The target is a bacterial CopG family transcriptional regulator.

Target sequence: MGERKFKQSDYMSLQLMEIESFRMALSHQSEENVSFQDAVVLWIAQGYADEFRTQYMKNKGEAEPATA

Starting nanobody, numbered sequentially rather than by an antibody scheme: QVQLQESGGGLVQAGGSLRLSCAASGRTSSIDIMGWYRQAPGKERELVATILKRDYTIYADSVRGRFTIARDNAKNTVYLQMNSLNPEDTAVYYCNAVRLLRGLRGSENYWGQGTQVTVSS

Here is the predicted structure of the unmutated complex.
């Protein structure tokens, strides 16, 4: 079950890209460009960081072969 | 998919108030952001107010202090309380819902058909 190791660079890279998608969605919702820094603050405050961690760990578990 | 139905528009005198409602139906469990936009004749659609899932709100400067957005998650409904209305608030008001997609696929946007708000001087 634990053959795949957590890669910090993959985790950070994927989350930053989802945060950028969130920032773009917020910017499309307003006529003003939302800064990346503001998007990060909102991402955390809205619980998306915790949701991302949970989903990331679930996907890695589902991708690994089950062992007895 | 998500369907949005606005209600509560109408004719009101300047200084008056209206409360708009937007009921969401269909696959509503994954909606991340809801909001109100408006479009006056000959103008581009503009943001009025946005609410995120933990009730963080964003308002256009032109409505701050006069309009309030709120969400009732049990009813999948968002409200826009509009106070101190003036003729410049006359527009079609559209409800919007946004679903954030996983895996860098961006987002899905859903729009209602709009409800007319007319403010007479």

Every structure and change in binding described here is a computed prediction, not a measurement.

Q: The starting binder has no reliable pose, so its CDR3 residue Arg99 has no identifiable partner. What's the predicted effect of R99I on binding?

A: Positive. The binder now settles into a pose, though Ile99 makes no consistent target contact, so the benefit may be indirect, perhaps through loop shape. This mutant becomes the incumbent, the design to build on until another beats it.

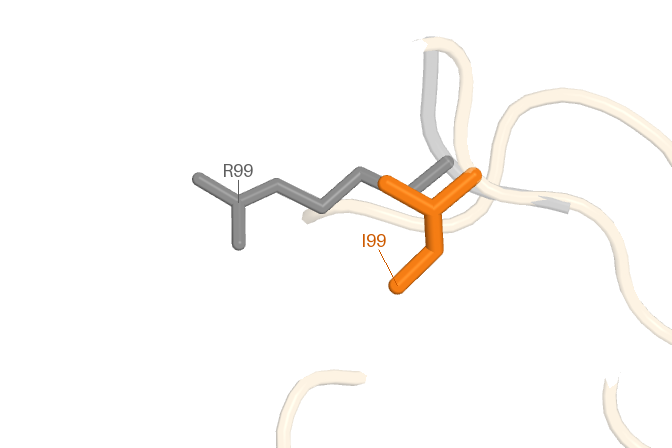
R99I, with no target residue close enough to draw; close-ups show old side chains in gray, new ones in orange and target residues in blue. These views use one predicted model apiece and draw its polar contacts as dashes; some don't hold up in repeat predictions, and the text doesn't count them.

Q: The binder's Leu52 (CDR2) rests against target Gln46, and its Leu104 (CDR3) against target Met17. Would L52N with L104V likely compromise its hold?

A: Yes, the predicted hold is far weaker, and no dependable pose remains. Both mutations remove hydrophobic surface, but their effects can't be separated.

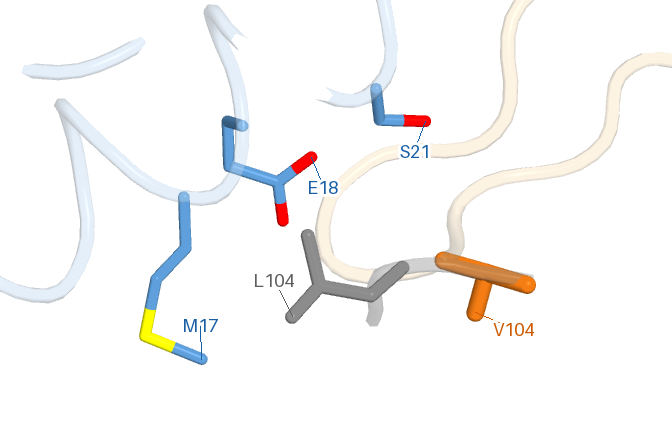
L104V, overlaid on the incumbent's pose, near target Met17, Glu18 and Ser21.

Q: Ser107 in CDR3 grazes target Ala25. If S107E were the only difference from the incumbent, would predicted binding remain the same?

A: Yes, roughly. Glu107 lies against Ala25 and hydrogen-bonds to target His28, but binder Leu100 loses contact with target Tyr48. The gain and loss may cancel.

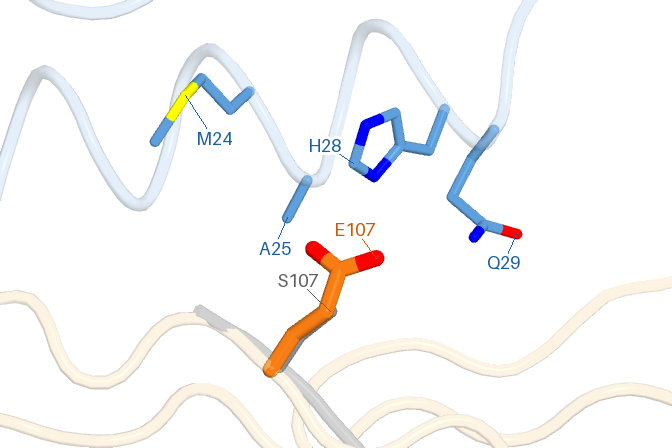
S107E beside target Met24, Ala25, His28 and Gln29.

Q: In CDR3, Asn96 hydrogen-bonds to target Gln29, while Val98 brushes target Ala25 and Gln29. What do N96Y and V98I together do to predicted affinity?

A: They lower it, and the pose becomes uncertain. The larger side chains may crowd Gln29, though neither can be blamed individually.

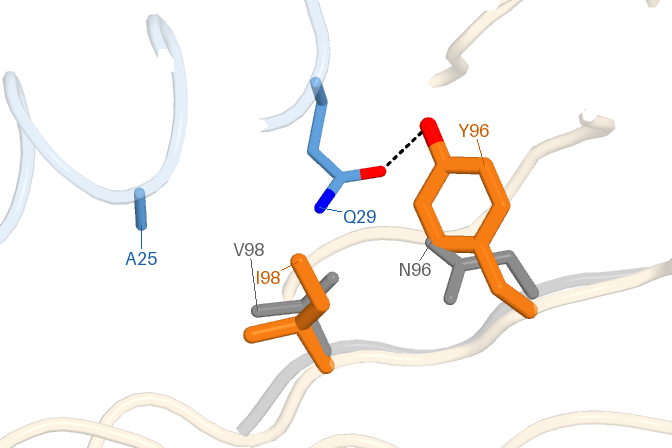
N96Y and V98I near target Ala25 and Gln29.

Q: Arg54 in CDR2 sits against target Gln46 and hydrogen-bonds to its backbone. What's the expected effect of R54K on binding?

A: Neutral. Lys54 still lies against Gln46, with a hydrogen bond from its own backbone, and binder Leu52 picks up target Leu26. Either long, positive side chain seems to serve.

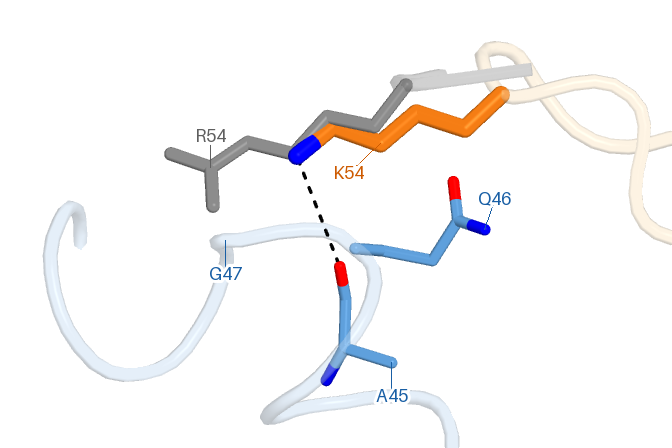
R54K beside target Ala45, Gln46 and Gly47.

Q: The binder's Leu104 leans on target Met17. Would L104F likely compromise its hold?

A: Unlikely; the modelled hold stays about the same. Phe104 keeps the Met17 contact, and binder Leu52 gains one with target Leu26. The ring apparently offers nothing beyond what leucine provides.

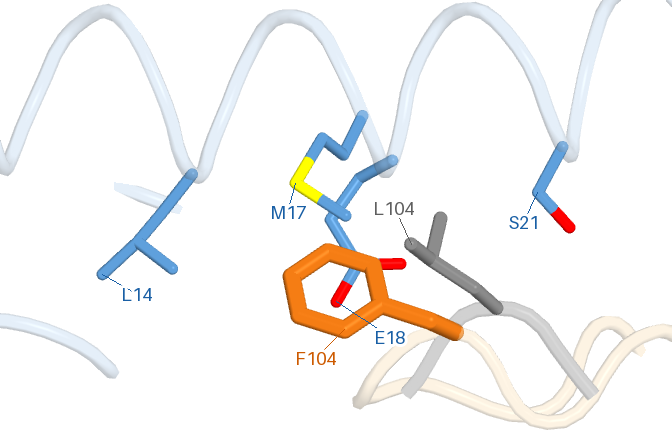
L104F near target Leu14, Met17, Glu18 and Ser21.

Q: Binder Leu52 touches target Gln46. With L52F as the only change, would predicted binding remain the same?

A: No, it would decrease, and the mutant can't be placed with confidence. Phenylalanine is still hydrophobic, so the trouble is probably its size or shape.

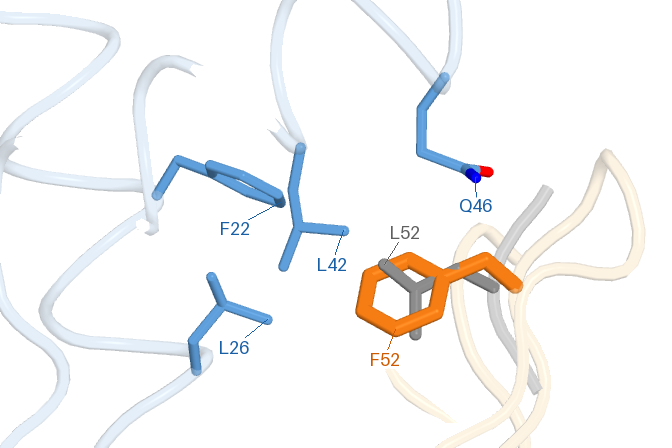
L52F among target Phe22, Leu26, Leu42 and Gln46.

Q: What does L52H, replacing that same binder leucine against target Gln46, do to computed affinity?

A: It lowers it sharply, leaving no reliable pose. Histidine brings both a rigid ring and polarity to a largely hydrophobic patch. Asparagine, in the earlier double mutant, is polar too, which fits a preference for leucine.

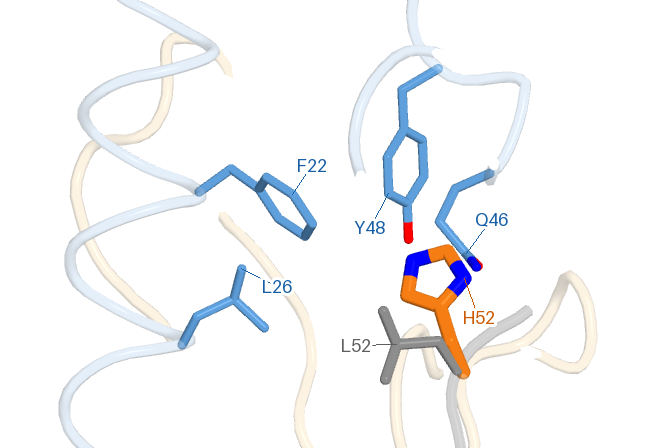
L52H, overlaid on the incumbent's pose, near target Phe22, Leu26, Gln46 and Tyr48.

Q: Binder Asn96 hydrogen-bonds to target Gln29. How is N96H predicted to affect binding?

A: Neutral. His96 only skims Gln29, and binder Tyr37 stops packing against it. However, binder Ile33 and Thr50 now meet Gln29, the latter with a hydrogen bond, and they seem to compensate.

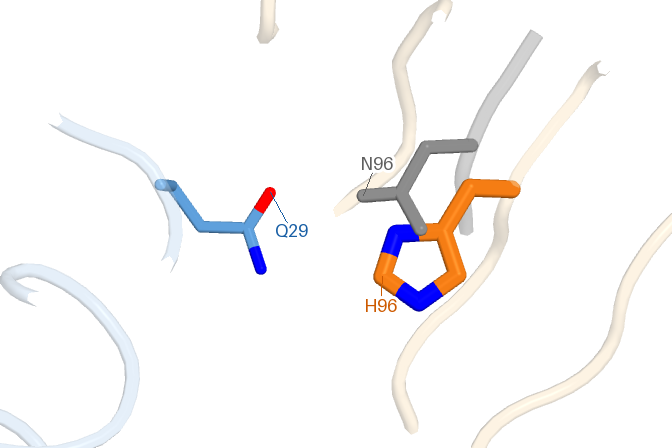
N96H beside target Gln29.

Q: Arg102 in CDR3 makes only glancing contact with target Glu18. Would R102N likely compromise the binder's hold?

A: Yes, severely in the prediction, and no clear pose survives. So light a contact hardly explains this, but attraction between arginine and glutamate can act without close packing.

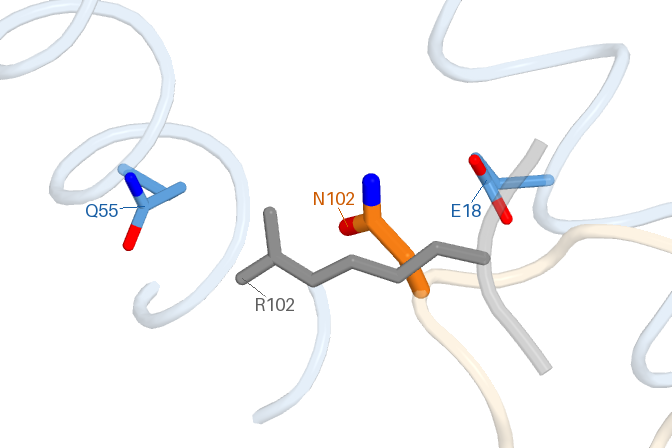
R102N, overlaid on the incumbent's pose, near target Glu18 and Gln55.

Q: If R102T alone replaced that binder arginine beside target Glu18, would modelled binding remain the same?

A: No, it would decrease, again without a trustworthy pose. Like asparagine, threonine is short and uncharged, so lost reach or lost charge could be responsible.

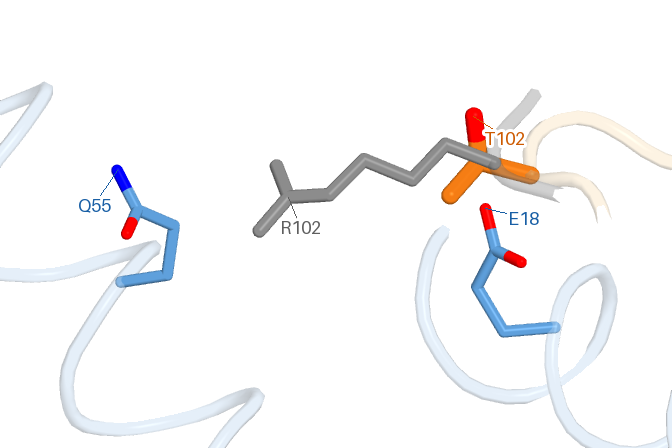
R102T near target Glu18 and Gln55.

Q: Gly103 in CDR3 hydrogen-bonds through its backbone to target Glu18. What does G103L do to predicted affinity?

A: Nothing meaningful. Leu103 keeps the bond and reaches target Phe52 and Gln55, but the pose shifts. Binder Ile33 gains target Phe22 and Ala25, while binder Tyr37 trades its hydrogen bond and packing with target Gln29 for contact with His28. The rearrangement appears to break even.

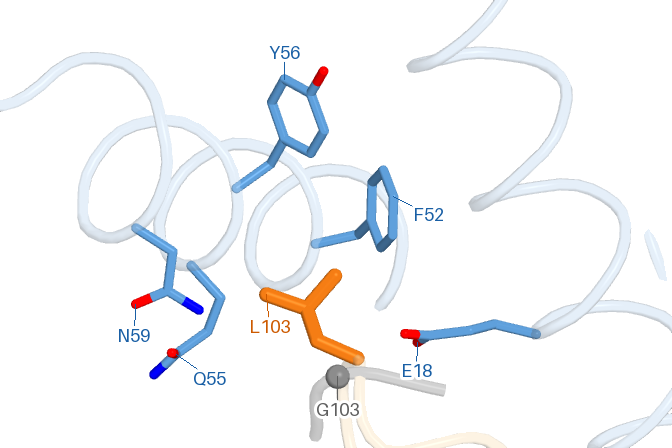
G103L, with the incumbent overlaid on the new pose, near target Glu18, Phe52 and Gln55.

Q: Binder Arg102 sits at the edge of target Glu18. What's the predicted effect of R102Y on binding?

A: Negative, with the pose left uncertain. Even a large side chain fails to stand in for arginine. All three replacements lack positive charge, which suggests that charge matters here.

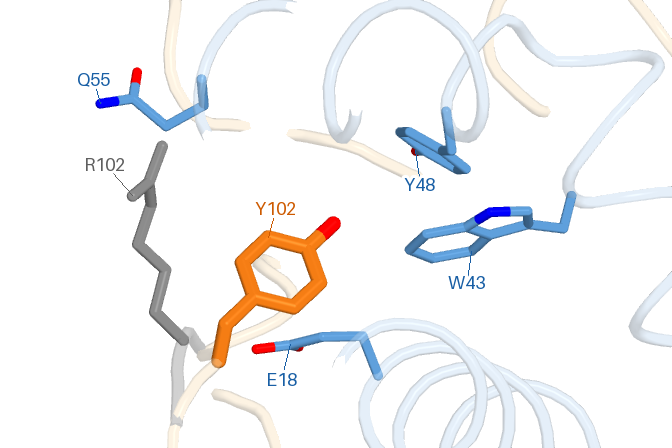
R102Y, overlaid on the incumbent's pose, near target Glu18, Trp43, Tyr48 and Gln55.

Q: In CDR3, Gly106 lightly touches target Ser21, as Ser107 does target Ala25. Would G106H with S107P likely compromise the hold?

A: Yes, the expected hold is much weaker, and no convincing pose emerges. Losing glycine and adding proline both restrict the backbone, so either could distort the loop.

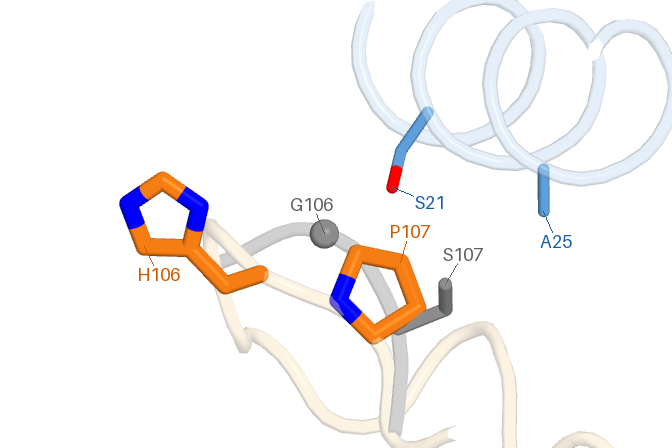
G106H and S107P, overlaid on the incumbent's pose, near target Ser21 and Ala25.

Q: Binder Ser107 just reaches target Ala25. Would predicted binding remain the same with S107R alone?

A: No, it would decrease, and the pose is no longer dependable. Glutamate is tolerated here, so length alone seems an unlikely cause. A bulky positive group may sit poorly beside target His28.

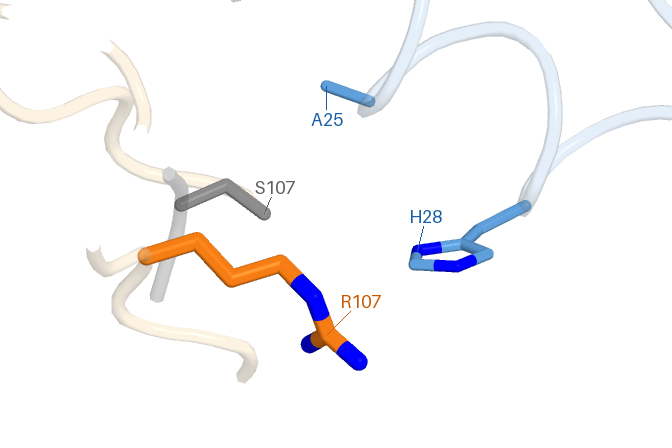
S107R, overlaid on the incumbent's pose, near target Ala25 and His28.

Q: Asn109 in CDR3 brushes target Gln29. What does N109K do to computed affinity?

A: It raises it. Lys109 hydrogen-bonds to target His28, probably thanks to its longer reach. Binder Ile33 and Thr50 also close against target Gln29, and binder Leu47 against target Glu31. This mutant is the new incumbent.

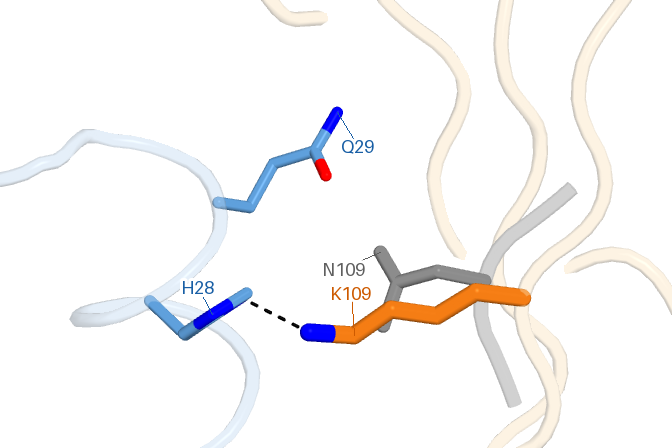
N109K beside target His28 and Gln29.

Q: Lys53 in CDR2 has a backbone hydrogen bond to target Gln46, lies against target Tyr48 and forms a salt bridge with target Glu51. Binder Ser107 grazes target Ala25. What's the predicted effect of K53R with S107F on binding?

A: Positive, and both mutations join the incumbent. Arg53 keeps lysine's interactions and adds a hydrogen bond to the Gln46 backbone, while Phe107 covers target Met24, Ala25 and His28. Either could supply the gain.

Elsewhere, binder Thr50 hydrogen-bonds to target Gln29, binder Leu52 meets target Leu26, and binder Arg105 replaces Leu104 against target Met17. The binder's Leu47 and Ile58 lose touch with target Glu31 and Ser30, respectively.

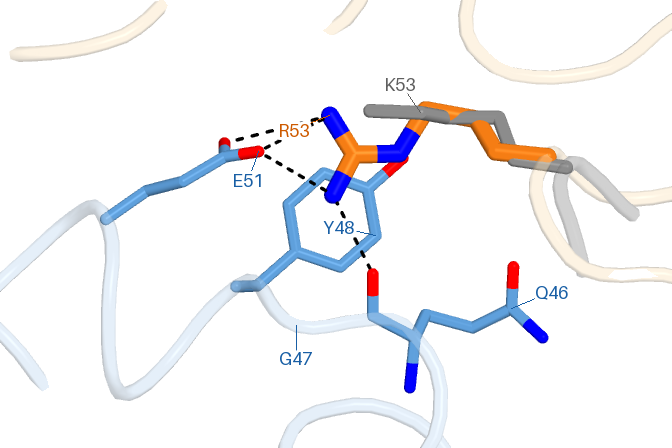
K53R beside target Gln46, Gly47, Tyr48 and Glu51.

Q: Gly35 in CDR1 is only just in contact with target Gln29. Would G35I likely compromise the hold?

A: Yes, the predicted hold weakens greatly, with no reliable pose. Gln29 is already surrounded by binder residues, so a branched side chain probably has no room.

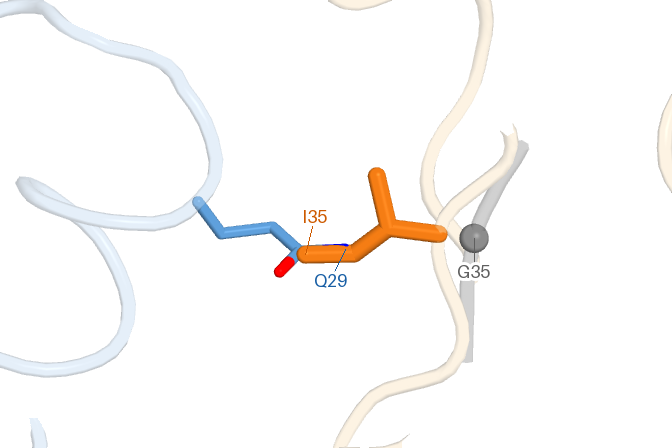
G35I, overlaid on the incumbent's pose, near target Gln29.

The best design overall carries R99I, N109K, K53R and S107F. It is predicted to bind far better than the start, with a confidently modelled interface.

Final sequence: QVQLQESGGGLVQAGGSLRLSCAASGRTSSIDIMGWYRQAPGKERELVATILRRDYTIYADSVRGRFTIARDNAKNTVYLQMNSLNPEDTAVYYCNAVILLRGLRGFEKYWGQGTQVTVSS

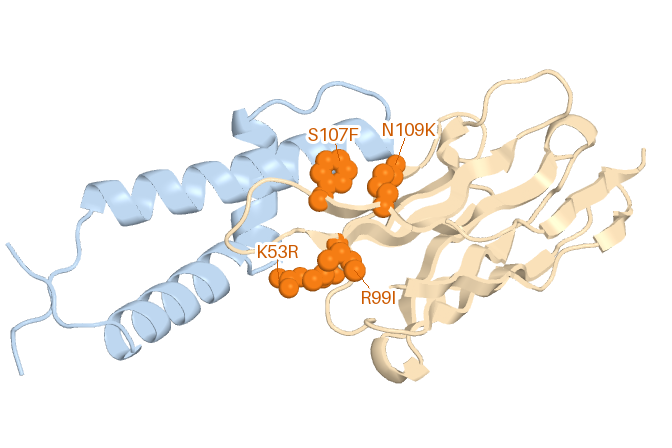
The final complex, with the target in pale blue, the binder in pale orange and side chains that differ from the start as orange spheres.

So what does this target want? The predictions favor positive charge facing its Glu18 and Glu51: binder Arg102 ends up forming salt bridges with both, and Arg53 with Glu51. They favor leucine at binder position 52, against target Leu26, Leu42 and Gln46, with arginine or lysine at 54. Target Tyr48 is held by the binder's Asp32, Arg53 and Leu100.

Target Gln29 takes hydrogen bonds from binder Tyr37, Thr50 and Asn96, while target His28 suits Lys109, with Phe107 packed alongside. Away from the contacts, isoleucine is favored over arginine at binder position 99.

On the binder, the predictions argue against rings at 52, uncharged residues at 102, arginine at 107 and bulk at 35. They also disfavor enlarging 96 and 98 together, or stiffening 106 and 107 together.